A minibinder for a DUF6922 domain

The target is a DUF6922 domain-containing protein from Cytophagales, possibly one domain of a longer chain: MMLKLRRPLFWDIKESDIEKVIAESPEWVIPRVFDYGTLADIREVINLYGEEKTKEMLSRNKMKPLVRSMAYLFLQFDPEKRYAS

The starting design is a minibinder of 72 residues: MSKLSRKYARKILNAGAKTVEELKEVMTKLVRKHFREVEEDAARNGAKNKEEAQNRASDMFVALFEEVKAEL

The site is mostly helical. On the target, L39, P65, L66, M70, Y72, L73 and F74 offer nonpolar surface, the stretch from F34 to G37 exposes backbone, and K62, R68 and R82 carry positive charge. The binder meets this site with its second helix, which includes T28, R32 and F35, and its third, which runs through E51, N55, D59 and E66.

All structures and effects on binding described here are computed predictions, not laboratory measurements. Every swap is made in the binder, and each mutant is compared with the incumbent, the best design up to that point.

With T28D and E51Q together, predicted binding is weaker. The binder's T28 lies against the target's L39 and M70; aspartate keeps L39 and hydrogen-bonds to its backbone, but leaves M70. Glutamine at 51 gives up a salt bridge to the target's K62 and rests on P65. Either a charge beside nonpolar side chains or the lost ion pair could be the cost.

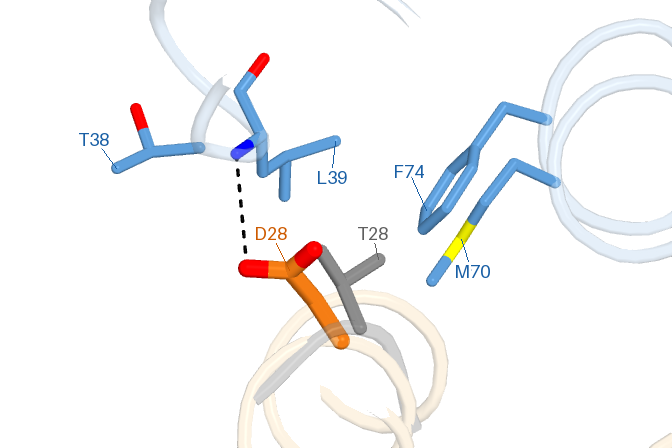
T28D beside the target's T38, L39, M70 and F74, with the old side chain gray, the new one orange and target residues blue. In every panel, a dashed line is a polar contact in that particular model; the discussion ignores those that don't recur across predictions.

E66K leaves predicted binding about the same. The glutamate touches and hydrogen-bonds to the target's Y72. Lysine still lies along that ring but bonds instead to S85 and the backbone of Y83, apparently an even trade. The starting design remains the incumbent.

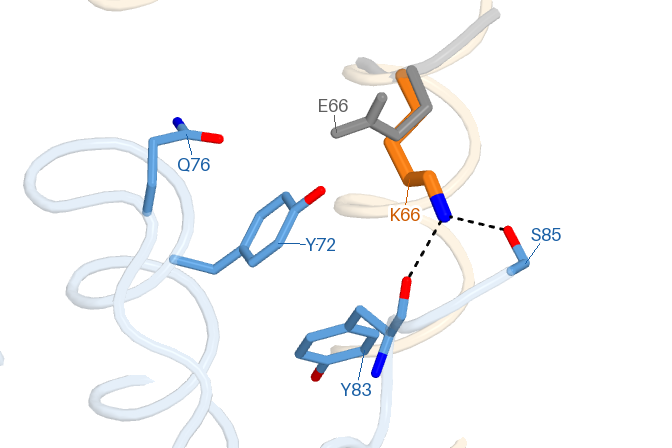
E66K with the target's Y72, Q76, Y83 and S85.

F35Y also makes little difference to predicted binding and is not kept. Either ring sits against the target's L66, and the added hydroxyl finds no partner.

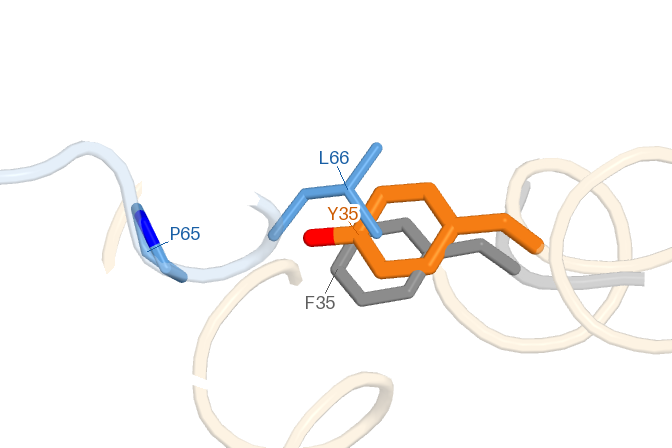
F35Y with the target's P65 and L66.

The mutant carrying E25G and R32Y is predicted to bind more weakly. No reliable pose emerges, so only the old contacts offer clues. Glycine removes the side chain resting on the target's L39 and tends to loosen a helix, while tyrosine is unlikely to reproduce arginine's hydrogen bonds to the target backbone at F34, D35 and G37. The two effects cannot be separated.

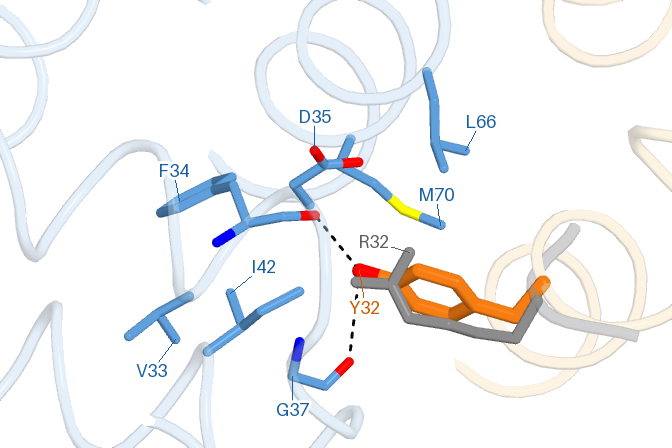
R32Y near the target's F34, D35, G37, L66 and M70.

Pairing E51N with N55L weakens predicted binding, and the placement of the binder is again uncertain. The swaps remove the charge that pairs with the target's K62 and the amide that hydrogen-bonds to its R68, plausibly leaving this basic patch short of polar partners.

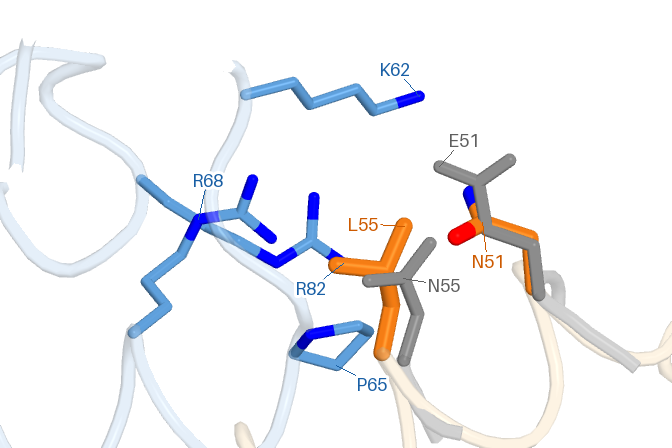
N55L and E51N with the target's K62, P65, R68 and R82.

For F35R with E51Q, predicted binding is weaker, with no dependable structure to inspect. A charged group replaces the ring that covers the target's L66, and the partner of its K62 becomes neutral. Position 51 has so far changed only alongside other swaps, so its own importance is unsettled.

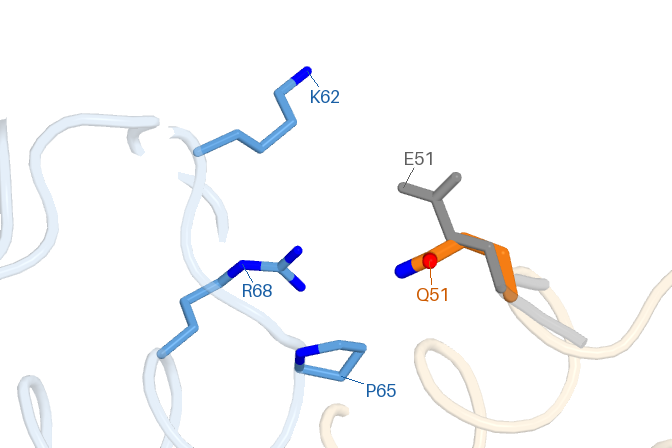
E51Q with the target's K62, P65 and R68.

K24M and M27D together lower the predicted affinity. The original residues only graze the target, K24 at L73 and F74, and M27 at L73. The mutant has no trustworthy pose, though a carboxylate would be a poor neighbour for those nonpolar groups.

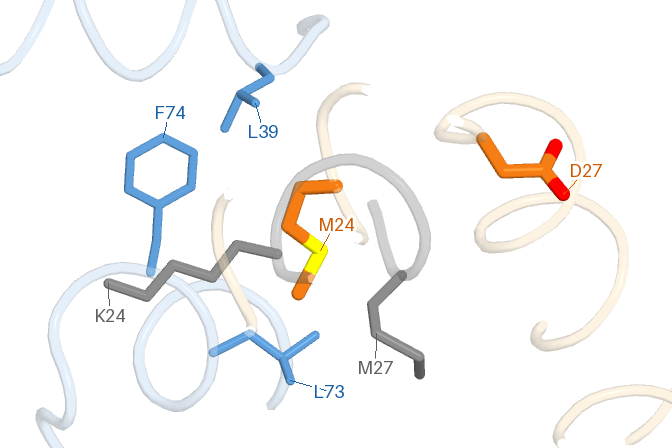
K24M and M27D, laid onto the earlier design's pose, near the target's L39, L73 and F74.

E25H alone gives weaker predicted binding. Histidine rests on the target's L39 just as glutamate does, so the contacts do not explain the result. Losing negative charge in the vicinity of the target's R43 is one possibility.

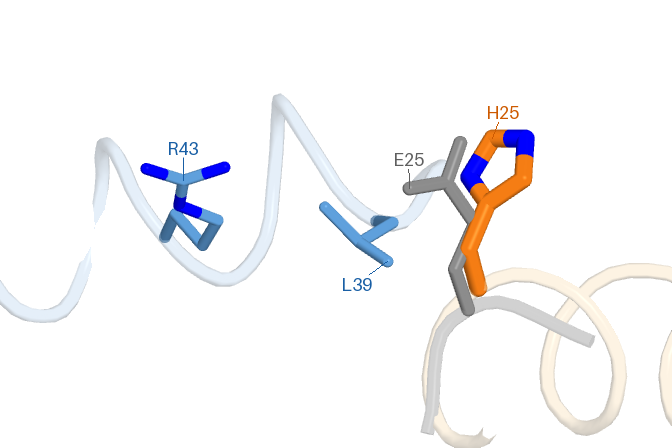
E25H with the target's L39 and R43.

Combining E51D, Q54L and E66H makes predicted binding weaker. In the incumbent these positions meet the target's K62, P65 and Y72, respectively. A shorter acid might fall short of K62, but the mutant cannot be placed with confidence and no one swap can be blamed.

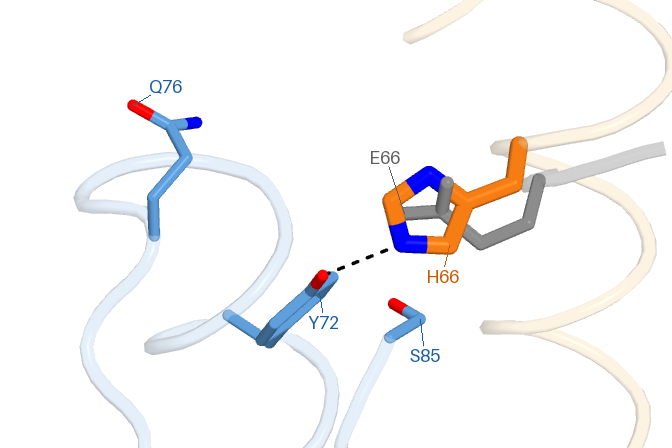
E66H with the target's Y72, Q76 and S85.

With Q54L alone, predicted binding is stronger. Both side chains lie on the target's P65, and leucine probably suits the hydrocarbon ring of proline better than an amide does. The binder's F35 now reaches P65 too, its K24 meets F74, and its S58 hydrogen-bonds to S69. The salt bridge from binder E51 to target K62 disappears, suggesting that it is dispensable. This mutant becomes the incumbent.

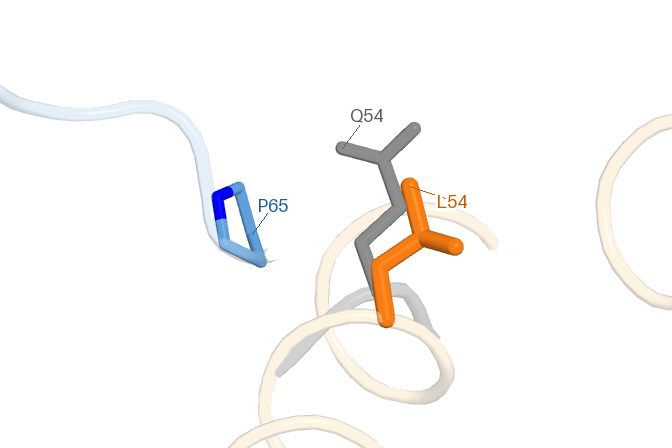
Q54L with the target's P65.

D59E makes predicted binding much weaker. In the incumbent, this aspartate forms salt bridges with the target's R68 and R82 and hydrogen-bonds to Y83. Glutamate has the same charge and just one more methylene, yet no convincing pose is found. The longer reach may put the carboxylate where it fits this cluster badly.

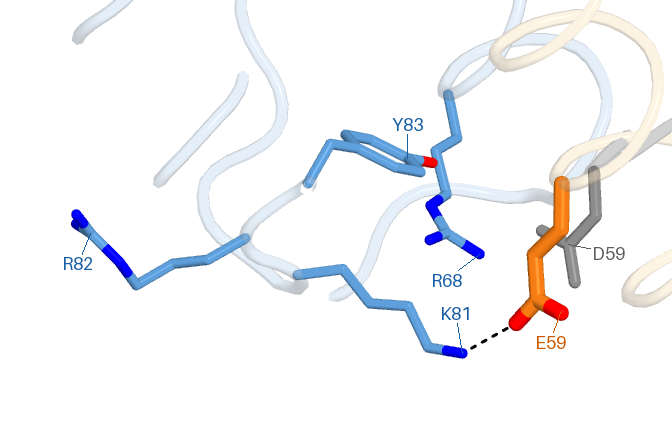
D59E with the target's R68, K81, R82 and Y83.

Predicted binding is far weaker for R32Q with F35V. Of arginine's bonds to the target backbone at F34, D35 and G37, glutamine retains only that to G37, and it loses touch with Y36 and M70. Valine still meets the target's L66 but no longer P65. Shrinking both side chains probably leaves this part of the interface underfilled.

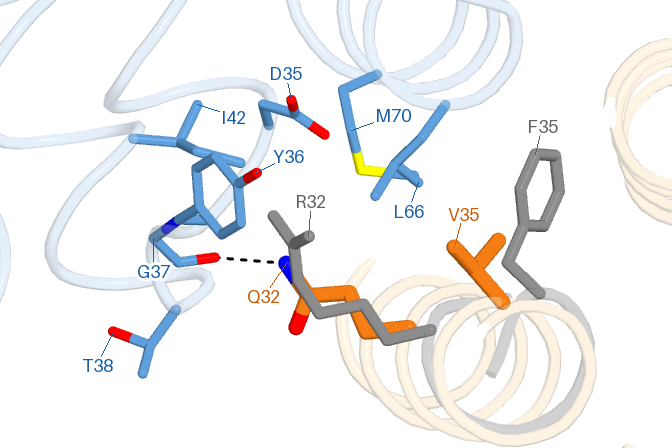
R32Q and F35V near the target's D35, Y36, G37, L66 and M70.

N55L by itself leads to much weaker predicted binding and an unresolved pose. Asparagine hydrogen-bonds to the target's R68, which leucine cannot do. Leucine helps at position 54, over a proline, but one residue further along it faces an arginine that seems to need a polar partner.

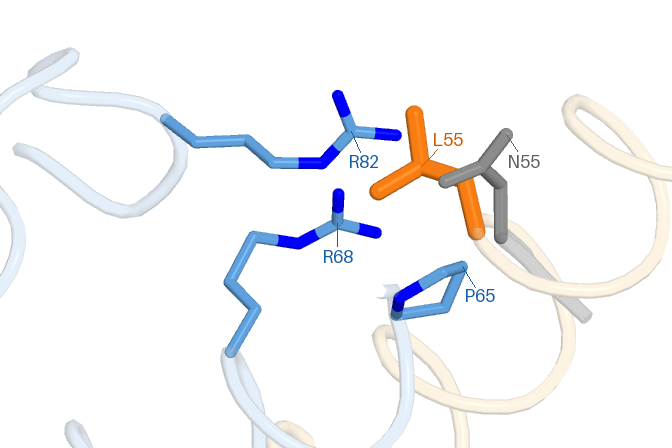
N55L, laid onto the earlier design's pose, with the target's P65, R68 and R82.

V62M leaves predicted binding essentially unchanged. Methionine keeps valine's contacts with the target's Y72 and Y83 and extends to R68, while the binder's N55 loses its hydrogen bond to that arginine. Gain and loss may cancel, and valine stays.

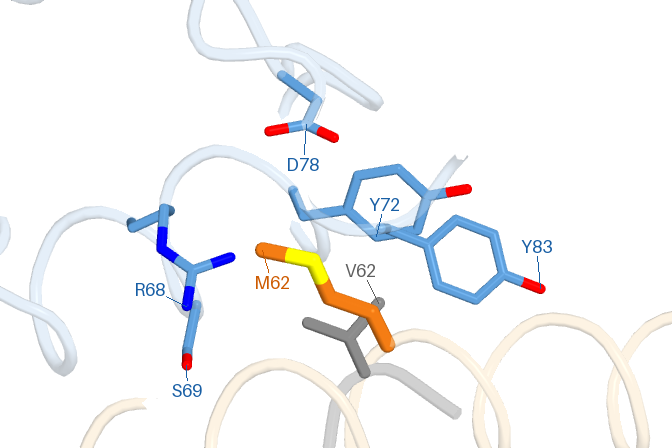
V62M with the target's R68, S69, Y72 and Y83.

K24L and N55D together give stronger predicted binding. Where lysine meets the target's F74, leucine covers both L73 and F74, and the binder's M27 also settles on L73. Aspartate turns the neutral hydrogen bond to the target's R68 into salt bridges with R68 and R82. Each swap matches its surroundings, nonpolar at one end and basic at the other, though their shares are unknown. Both pass into the new incumbent.

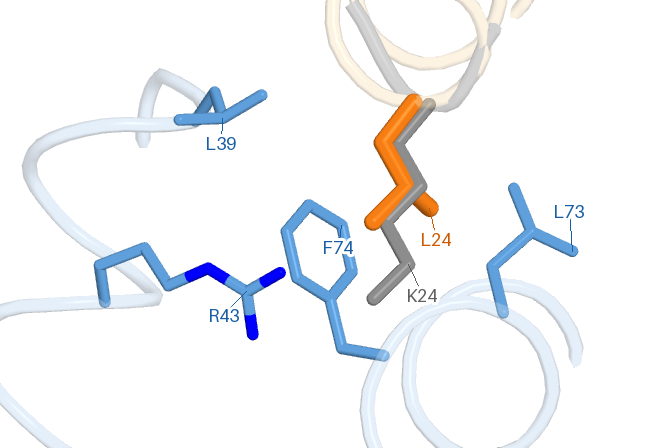
K24L with the target's L39, R43, L73 and F74.

The mutant with L54E and F65Y is predicted to bind more strongly. Glutamate stays on the target's P65 and tyrosine on its L73, while the binder's S58 and D59 lose their links to the target's R68. These contacts do not account for the gain. Extra negative charge near the basic patch might help, and position 54 evidently need not be wholly nonpolar. Both swaps are carried forward.

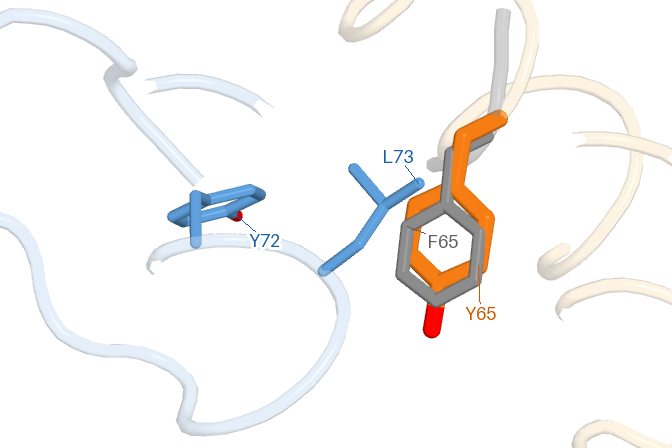
F65Y with the target's Y72 and L73.

Under E21R and R32Q, predicted binding becomes weaker. The binder's E21 touches the target's L39 and forms a salt bridge with R43; arginine instead brings like charges together. Glutamine at 32 keeps bonds to the target backbone at D35 and G37 but loses F34. Repulsion is a plausible cause, although neither swap is tested alone.

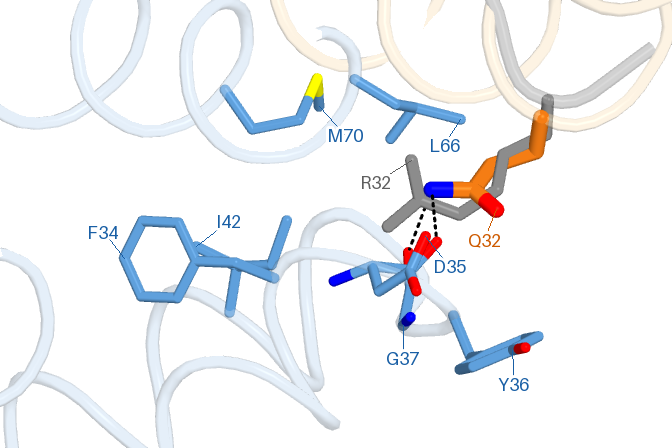
R32Q near the target's F34, D35, Y36, G37 and M70.

V31I, E39G and E66K in combination make predicted binding stronger. Isoleucine brings more hydrocarbon to the same target residues that valine touches, L66 and M70. Binder position 39 makes no lasting contact before or after. Lysine at 66 lies along the target's Y72, trading a hydrogen bond with it for one to the backbone of Y83, and the binder's Y65 now meets Y72 as well. E66K alone was neutral in the starting design, so fuller packing at 31 is a tempting explanation, but an unproven one. The incumbent takes on all three swaps.

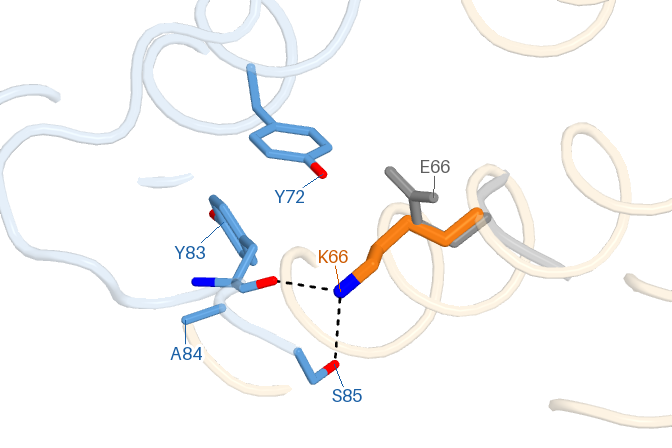
E66K with the target's Y72, Y83, A84 and S85.

With R32L and D59W, predicted binding is about level with the incumbent, which stays. Leucine forfeits arginine's hydrogen bonds to the target backbone from F34 to G37 but keeps contact with Y36 and M70. Tryptophan gives up the salt bridge to the target's R82 and only brushes R82 and Y83. The contacts do not explain why so much can be lost. The binder's D55 may now satisfy the arginines well enough, and nonpolar contact may suffice at 32. In this background, at least, neither R32 nor D59 is indispensable.

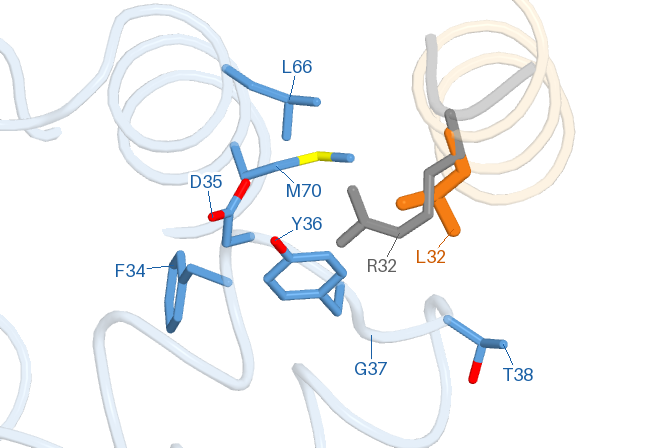
R32L near the target's F34, D35, Y36, G37 and M70.

The best design overall carries K24L, V31I, E39G, Q54E, N55D, F65Y and E66K. Its interface is modelled with confidence, and its predicted binding is much stronger than that of the starting design.

Its sequence is: MSKLSRKYARKILNAGAKTVEELLEVMTKLIRKHFREVGEDAARNGAKNKEEAEDRASDMFVALYKEVKAEL

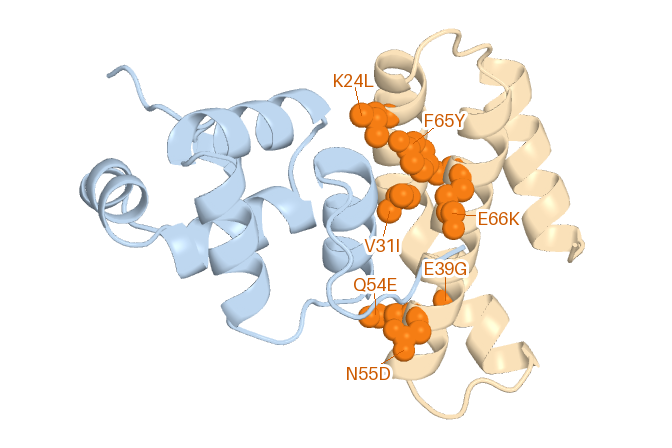
The final complex, with the target pale blue, the binder pale orange and side chains that differ from the start as orange spheres.

The predictions favor a binder that covers the target's nonpolar surface and offers acids to its basic residues. On the binder's second helix, L24 and M27 cover the target's L73, with L24 also on F74; T28 and I31 meet M70; and an aromatic ring at 35 lies against P65 and L66. Glutamates at binder positions 21 and 25 flank the target's L39, the former pairing with R43. Arginine at 32 bonds to the exposed target backbone, though leucine is tolerated there in one combination.

On the third helix, the predictions favor a small polar residue at 55, aspartate in the best design, facing the target's R68 and R82. Aspartate at 59 supports it, and S58 hydrogen-bonds to the target's S69 and Y83. Binder position 54 accepts leucine or glutamate over the target's P65, while the salt bridge from 51 to K62 appears optional. Around the target's Y72, L73 and Y83, the binder does well with valine or methionine at 62, an aromatic ring at 65 and lysine or glutamate at 66.

The clearest things to avoid, each predicted to weaken binding on its own, are leucine at 55, glutamate at 59 and histidine at 25. Evidence from combined swaps also argues, less firmly, against aspartate at 27 or 28, arginine at 21 or 35, glutamine or tyrosine at 32, and valine in place of the ring at 35.